# Reading a nanobody interface with FRMPD2, mutation by mutation

The target was a segment of human FERM and PDZ domain-containing protein 2 (FRMPD2). The site combined a beta strand, neighboring helices and a loop from much earlier in the chain, and the binder was a 124-residue nanobody. All structures and binding effects described here were predicted by computation, not measured.

Target sequence: RDLCVVLLNGQHLEVKCDVESTVGAVFNAVTSFANLEELTYFGLAYMKSKEFFFLDSETRLCKIAPEGWREQPQKTSMNTFTLFLRIKFFVSHYGLLQHSLTRHQFYLQLRKDILEERLYCNEEILLQLGVLALQAEFGNYPKEQVESKPYFHVEDYIPASLIERMTALRVQVEVSEMHRLSSALWGEDAELKFLRVTQQLPEYGVLVHQVFSEKRRPEEEMALGICAKGVIVYEVKNNSRIAMLRFQWRETGKISTYQKKFTITSSVTGKKHTFVTDSAKTSKYLLDLCSAQHGFNAQMG

Starting nanobody: AVQLQASGGGFVQPGGSLRLSCAASGFTFSDWRMGWFRQAPGKEREFVSAISQLGGSTYYADSVKGRFTISRDNSKNTVYLQMNSLRAEDTATYYCAKETGWDQETGTYSFDYWGQGTQVTVSS

Here is the predicted structure of the unmutated complex.
Amino acid sequence: RDLCVVLLNGQHLEVKCDVESTVGAVFNAVTSFANLEELTYFGLAYMKSKEFFFLDSETRLCKIAPEGWREQPQKTSMNTFTLFLRIKFFVSHYGLLQHSLTRHQFYLQLRKDILEERLYCNEEILLQLGVLALQAEFGNYPKEQVESKPYFHVEDYIPASLIERMTALRVQVEVSEMHRLSSALWGEDAELKFLRVTQQLPEYGVLVHQVFSEKRRPEEEMALGICAKGVIVYEVKNNSRIAMLRFQWRETGKISTYQKKFTITSSVTGKKHTFVTDSAKTSKYLLDLCSAQHGFNAQMG
Amino acid sequence: AVQLQASGGGFVQPGGSLRLSCAASGFTFSDWRMGWFRQAPGKEREFVSAISQLGGSTYYADSVKGRFTISRDNSKNTVYLQMNSLRAEDTATYYCAKETGWDQETGTYSFDYWGQGTQVTVSS
């Protein structure tokens, strides 16, 4: 059986596996191929509705594979099994990462999350990050460059929504001018500055999942952001997230689930905050994600 | 509705063995951790053992390590507790329990739903 794993550099890795293979076996093969040594930050995830869901290492592939994958070895577009190598645990400072290859993976994911609009920031920062990515790949502004000729594709560095607001021509001109005026910066040094900028973003390292309010019908759209520091409750309007509540882990007494419901009990106020998910499986996943992020935070501390 | 039916208790002499079973229904069994707890008369409920969703990780109270083995069969929606080298202090009502949450203070999963128990009596 064949499984596709998408790496953070964009490479699609074909992994041969048995129907009885586990996620852990695939993870080990993929990380060995990628020469990763600091494995604790990474996991394999599947994507659903633009959200990544991390898998336990003991999970059997046949339990999560698309219909027909285990019964029909011939690959079709309808039964393609795709997983993603993603960062699950984000360090507070890139200096905590021991290997340059690990820091490069953090850079790649953060860049991808910016471009695919999973990590939000303002227009100024988006342009700055685009220039830093351009510097990482090309270094200094090309001195032989004719000002009207493009030397990069704007969509590789700037998210589509910003390109729509500014136009591709304005983005090209602005990014080129910022690149021309930038200090000399190349390769890993530009990537580290990219990491430094993104580490300061409010949503850095936050794993965001859609939920709904229990108290309203039809349910008001909300989101939970789960990270090393705790849980953030968002209200979602017009594709915009607004943080309503923040729980540090020590302010979280208990997390419980019942069917589709996910409840956080504040240890400070005793108040219960209940959210509705799309399934009991999603509620269980969020509980496990909170436990994992709490455990990571304790190890970092 | 979640239902947990523990069975397999009985009367046994010290050093003997028993195997407890717990049949589960009303939820997707393989998605949840399961545990065993016990309560002797006049005492508080005590953690005995827990097992991960697919059986890859097991946990035991210090008082039962090396003597008790937890297992599960997800095809039968059943969790088991093999109790060997039983002692008089193991006398209690044993309950199986389903994971319901996570407790930040202890850093452990909470098991707030538990069914009817099965009596284990160890006496010479």

Numbering is sequential along each chain and follows no antibody scheme. At the start, the binder's third complementarity-determining region (CDR3) lay along the target strand G253 to T257, next to the helix bearing K284, D288, S291 and H294. CDR1 also met that helix, while CDR2 reached the target loop at E58 and T59. Each mutant was built from, and compared with, the best design so far, called the parent sequence.

## W to Y at position 102

Binding to the target was predicted to be impaired by W to Y at position 102. This CDR3 tryptophan had rested against target W249, I255, L287, S291 and H294, with a hydrogen bond to S291 and a main-chain bond to I255. The smaller tyrosine may have fitted that surface less well, but the mutant could not be placed reliably enough to tell. Tryptophan stayed.

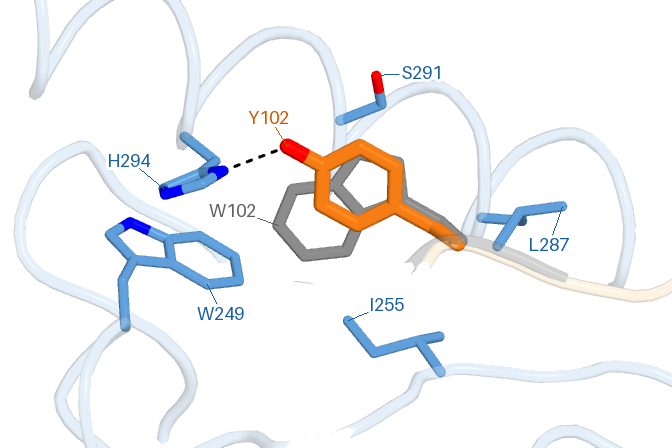
W to Y at position 102, with the old side chain gray, the new one orange, and target W249, I255, L287, S291 and H294 blue. Here and below, any dashes link polar atoms that lie close in one sampled model; the discussion ignores those that don't recur across predictions.

## G to W at position 101

Relative to the parent sequence, G to W at position 101 strongly disfavored the modelled complex and was dropped. The CDR3 glycine had only grazed target I255, S256 and L287, and the mutant had no dependable binding orientation. A lightly touching glycine need not mark spare room: it may let the backbone approach closely or bend in ways other residues resist.

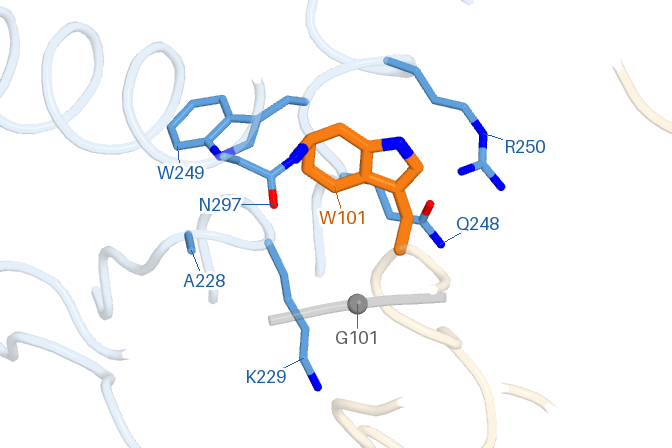
G to W at position 101, with the old binder overlaid on the new pose near target A228, K229, Q248, W249, R250 and N297.

## Q to F at position 104

The prediction for Q to F at position 104 was an improvement. In CDR3, glutamine had leaned on target W249 and H294 and made a main-chain hydrogen bond with G253. Phenylalanine kept these and added packing against T252, G253, K254 and I255, suggesting that a flat, nonpolar ring filled the space between strand and helix better than a flexible amide.

Elsewhere, binder W102 lost its packing on target I255 and L287, as did binder E99 on target K284. The mutant nevertheless became the parent sequence.

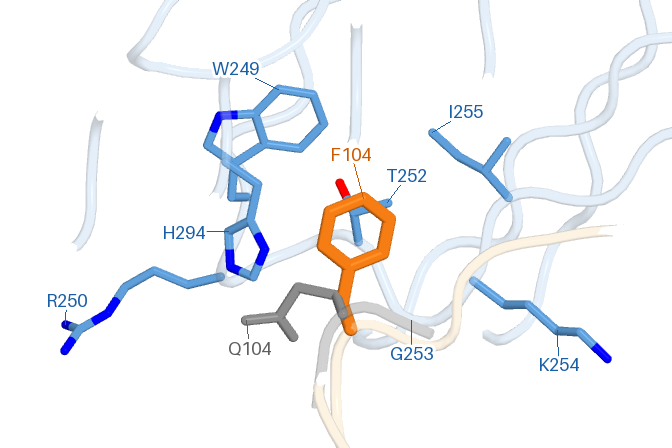
Q to F at position 104 among target W249, T252, G253, K254, I255 and H294.

## W to S at position 32

With W to S at position 32, predicted binding went down. The CDR1 tryptophan had lain against target K284, which serine scarcely reached. Lysine has a long hydrocarbon stem beneath its charge, and uncovering it probably cost useful packing. New contacts from binder Y109 to target D288 and S291 did not rescue the mutant, which was set aside.

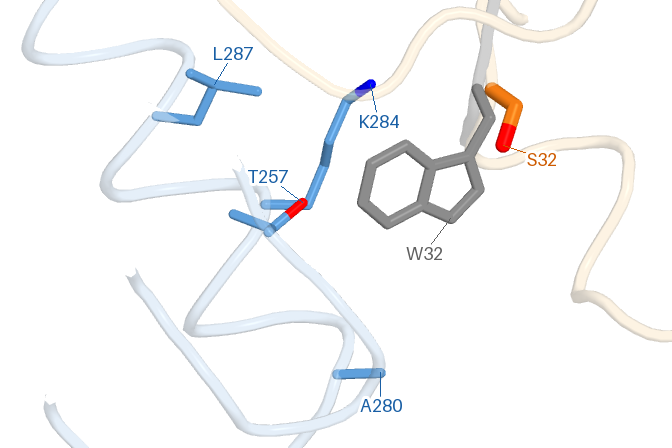
W to S at position 32 beside target T257, A280, K284 and L287.

## G to N at position 101

Modelled binding was severely impaired by G to N at position 101. Glycine's light contact with the target gave way to a complex too uncertain to interpret. Since the modest, polar asparagine had failed just as the bulky tryptophan had, the likely requirement was glycine's tiny size or backbone freedom. Glycine was retained.

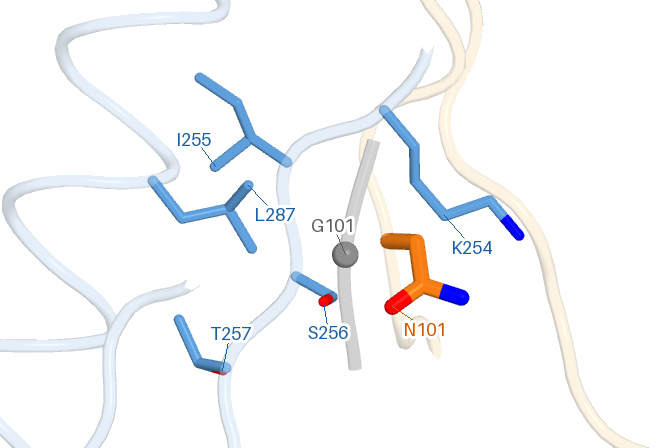
G to N at position 101 near target K254, I255, S256, T257 and L287.

## W to F at position 32

Compared with the parent sequence, W to F at position 32 seemed to leave predicted complex formation unaffected. Phenylalanine covered target K284, as tryptophan had and serine had not. A single aromatic ring therefore appeared sufficient, although with no clear gain the mutation was not kept.

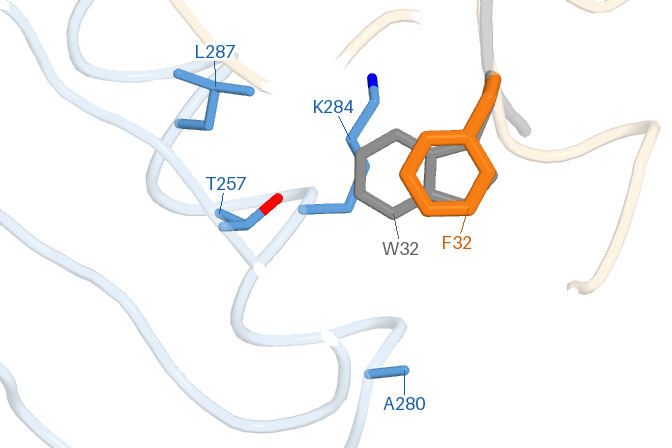
W to F at position 32 beside target T257, A280, K284 and L287.

## Y to Q at position 109

In the predictions, Y to Q at position 109 amounted to a neutral change. This CDR3 tyrosine had begun with a hydrogen bond to target S291, but in the current parent sequence it only brushed that residue, so there was probably little to lose. Glutamine found no lasting partner, while binder S57 gained hydrogen bonds to target E58. Tyrosine stayed.

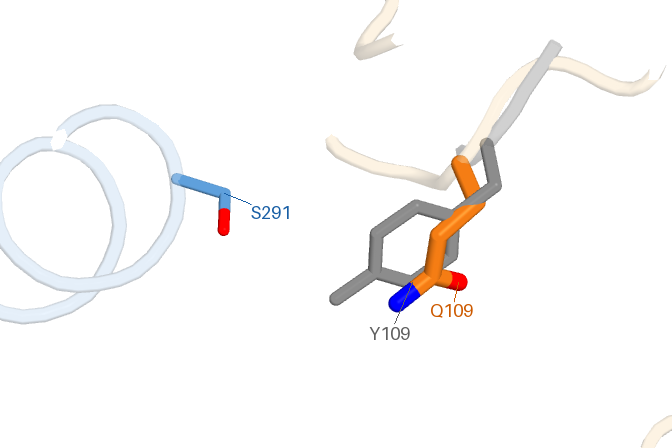
Y to Q at position 109 with target S291.

## R to T at position 33

For R to T at position 33, computed binding was sharply down. The CDR1 arginine had formed a salt bridge with target D288, despite lying near the positive K284. Short, uncharged threonine could not replace that bridge, a plausible reason for the loss, though the mutant gave no trustworthy structure to confirm it. Arginine was kept.

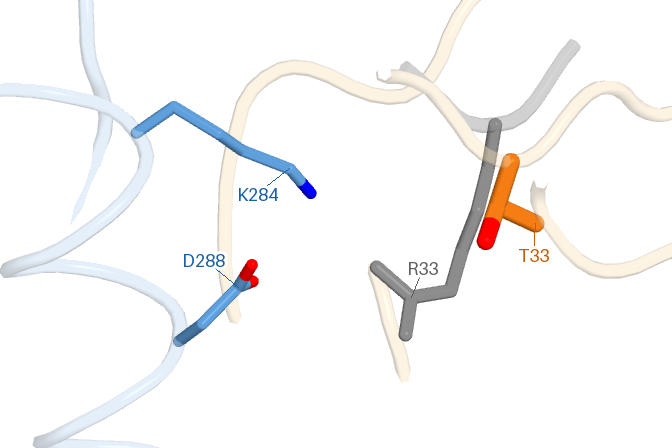
R to T at position 33 with target K284 and D288.

## W to Y at position 32

Binding was predicted to be slightly improved by W to Y at position 32, which was carried forward. Tyrosine preserved the packing against target K284, consistent with a preference for an aromatic ring. A hydrogen bond from the binder's T100 backbone to target T257 disappeared, as it had with serine and phenylalanine. The contacts did not explain tyrosine's small edge.

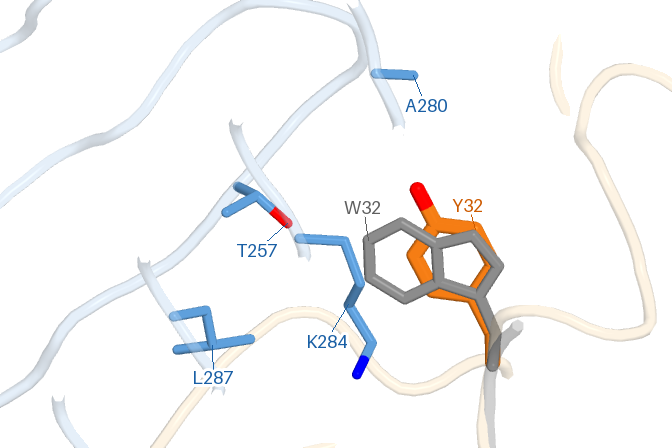
W to Y at position 32 beside target T257, A280, K284 and L287.

## L to G at position 54 and W to S at position 102

Together, L to G at position 54 and W to S at position 102 strongly disfavored predicted complex formation. The CDR2 leucine had packed against target E58, while the tryptophan had contacted target I255, S291 and H294. With both side chains cut back, no reliable arrangement emerged. Lost surface in both loops may have been responsible, but the blame could not be divided, and neither mutation was kept.

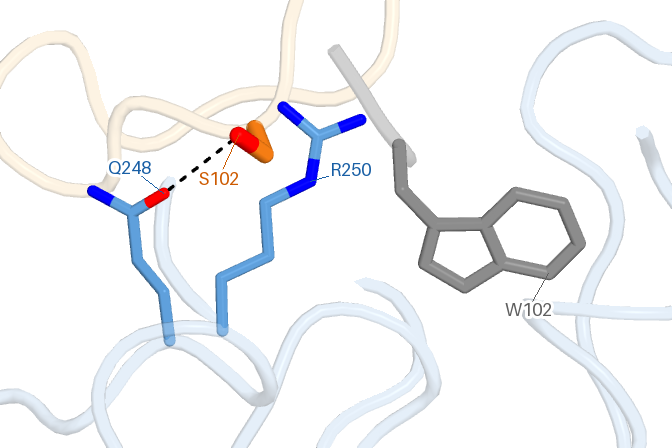
W to S at position 102, with the old binder overlaid on the new pose near target Q248 and R250.

## L to S at position 54 and S to Y at position 110

The computed result for L to S at position 54 with S to Y at position 110 was an improvement. Binder S54 maintained leucine's contact with target E58 and added a hydrogen bond, as suits a hydroxyl beside an acidic residue. In CDR3, Y110 settled against target K254, which the old serine had hardly touched. Binder D103 also gained packing on that lysine, while binder D112 lost its salt bridge to it.

Either mutation, or both, could have supplied the gain. They entered the parent sequence together.

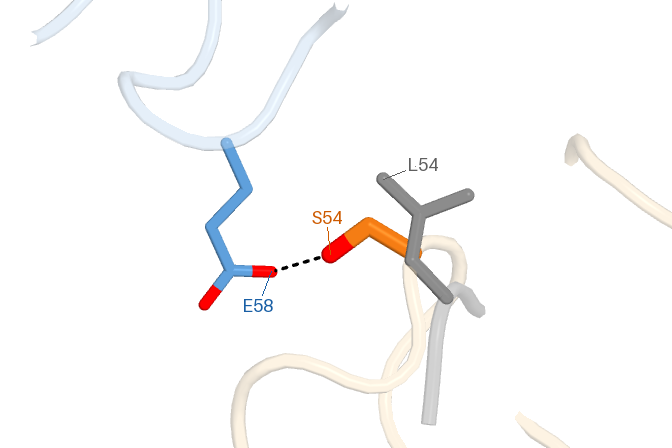
L to S at position 54 with target E58.

## W to K at position 102

Predicted binding was flat for W to K at position 102. Lysine kept the main-chain bond to target I255 and the packing on S291, and hydrogen-bonded to S291 instead of H294. Binder F104 shifted its packing from target G253 and K254 toward L287 and C290. Such adjustments, with the backbone pairing intact, may have offset the missing ring. The parent sequence was unchanged.

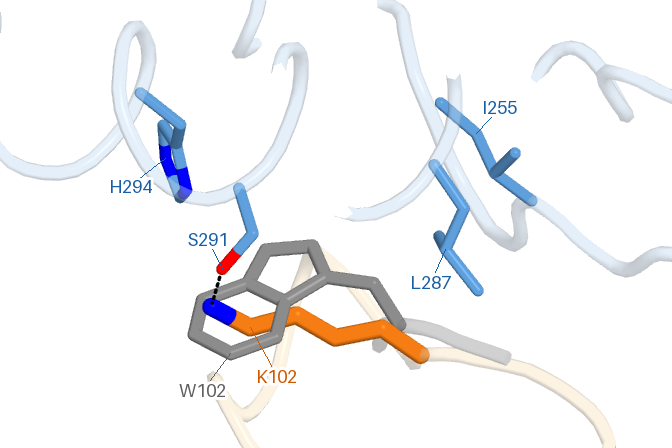
W to K at position 102 among target I255, L287, S291 and H294.

## W to Q at position 102

Modelled binding was preserved under W to Q at position 102. Like lysine, glutamine held the backbone bond to target I255 and exchanged the hydrogen bond to H294 for one to S291, and binder F104 shifted in the same way. A long, flexible polar side chain could apparently stand in for tryptophan in this background, but it offered no advantage and was not adopted.

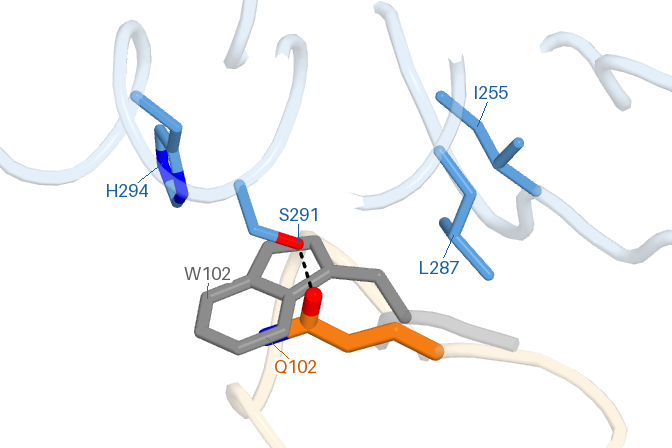
W to Q at position 102 among target I255, L287, S291 and H294.

## W to F at position 102

Relative to the parent sequence, W to F at position 102 seemed to favor the predicted complex, and it was carried forward. Phenylalanine gave up the hydrogen bond to target H294 but kept the I255 backbone bond and S291 packing. Binder F104 added target C290 without surrendering its strand contacts, so the two rings may have shared the site more comfortably.

Tyrosine, only a hydroxyl larger, had fared worse than tryptophan. That hydroxyl may have been unwelcome, but tyrosine was tried in an earlier background that still had binder Q104, so the comparison was indirect.

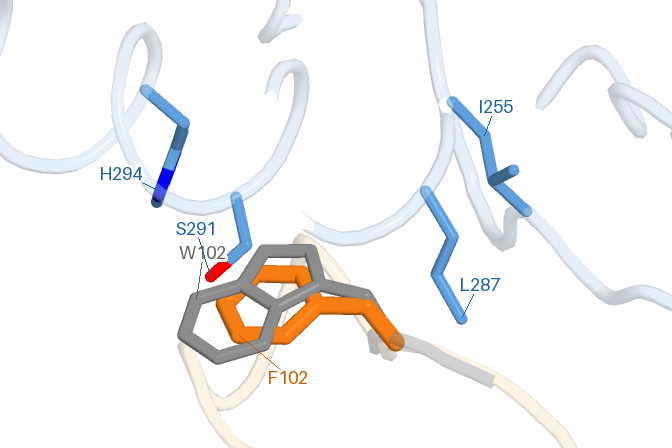
W to F at position 102 among target I255, L287, S291 and H294.

## Q to Y at position 53

Q to Y at position 53 came out as a neutral change in predicted binding. The CDR2 glutamine had made only glancing contact with target K284 and D288. Tyrosine engaged the target loop instead, lying against D56 and hydrogen-bonding to D56 and T59. Polar groups must shed water to bond with each other, which may be why these additions brought no net benefit. The mutation was not kept.

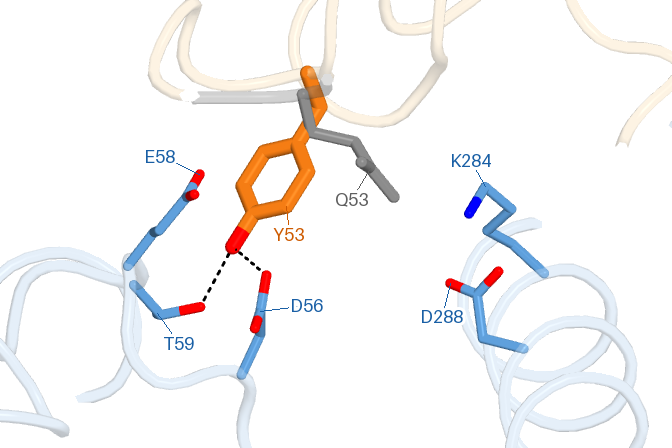
Q to Y at position 53 with target D56, E58, T59, K284 and D288.

## T to I at position 100

The call for T to I at position 100 was that expected binding stayed level. Both residues paired with target T257 through the main chain, and both are beta-branched, a shape suited to extended strands. The backbone thus seemed to matter more than the hydroxyl at this CDR3 position. Threonine remained.

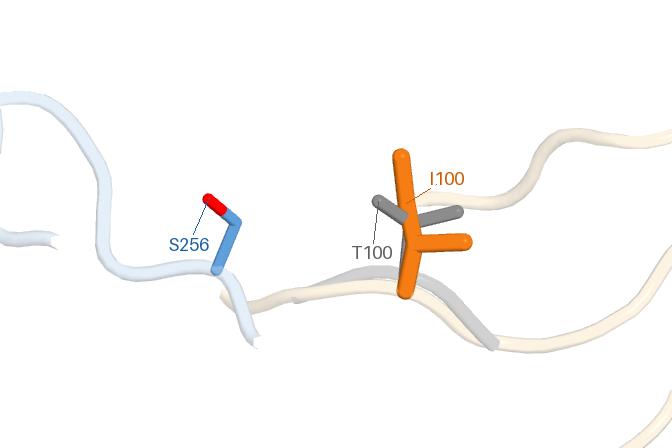
T to I at position 100 beside target S256.

## Q to W at position 53

Computed binding was slightly improved under Q to W at position 53, which joined the parent sequence. Where glutamine had skimmed the helix, tryptophan spread across target D56, E58 and T59 and hydrogen-bonded to D56. Its broader coverage of the loop may explain why it helped a little when tyrosine had not.

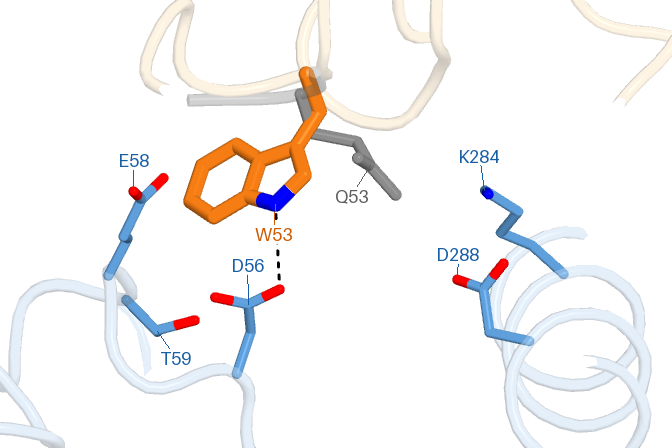
Q to W at position 53 with target D56, E58, T59, K284 and D288.

## F to N at position 102

Against the parent sequence, F to N at position 102 was predicted to disfavor complex formation heavily. Asparagine retained the backbone bond to target I255, touched L287 and hydrogen-bonded to S291, but lacked the ring's packing on S291 and H294. Farther away, binder R33 lost its salt bridge with target D288, and binder E99 and D103 lost packing on target K284 and K254, respectively.

Being shorter than the tolerated glutamine and lysine, asparagine may have reached S291 only by pulling the interface out of alignment. Phenylalanine was retained.

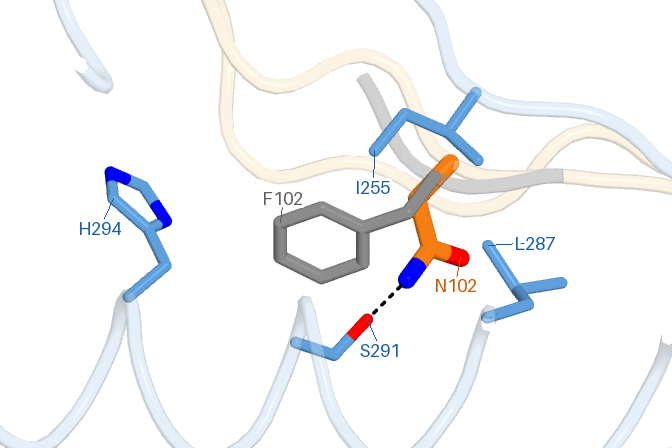
F to N at position 102 among target I255, L287, S291 and H294.

## The resulting design

The best design overall carried Y32, W53, S54, F102, F104 and Y110. Its predicted binding was far better than that of the starting nanobody, and its interface was modelled with confidence.

Final sequence: AVQLQASGGGFVQPGGSLRLSCAASGFTFSDYRMGWFRQAPGKEREFVSAISWSGGSTYYADSVKGRFTISRDNSKNTVYLQMNSLRAEDTATYYCAKETGFDFETGTYYFDYWGQGTQVTVSS

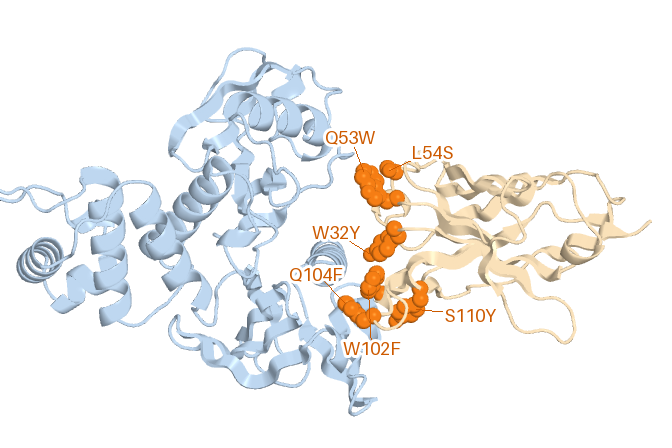
The whole final complex, with the target pale blue, the binder pale orange and side chains that differ from the start as orange spheres.

## What this target wants from a binder

The predictions favored a CDR3 whose backbone at positions 100, 102 and 104 paired with target T257, I255 and G253, with glycine at binder position 101. Phenylalanine was the best residue tried at both 102, against target S291 and H294, and 104, between target W249, the strand and H294. In CDR1, they favored arginine at 33 opposite target D288 and an aromatic ring at 32 over target K284, with tyrosine narrowly ahead.

Tryptophan at binder position 53 helped slightly at the target's acidic loop. Serine at 54 and tyrosine at 110, facing target E58 and K254, were favored as a pair, while binder positions 100 and 109 each tolerated the one substitution tried.

The predictions argued against replacing binder G101, giving up the R33 salt bridge or removing the ring at 32. They also argued against asparagine at 102 and, with more caveats, tyrosine or serine there.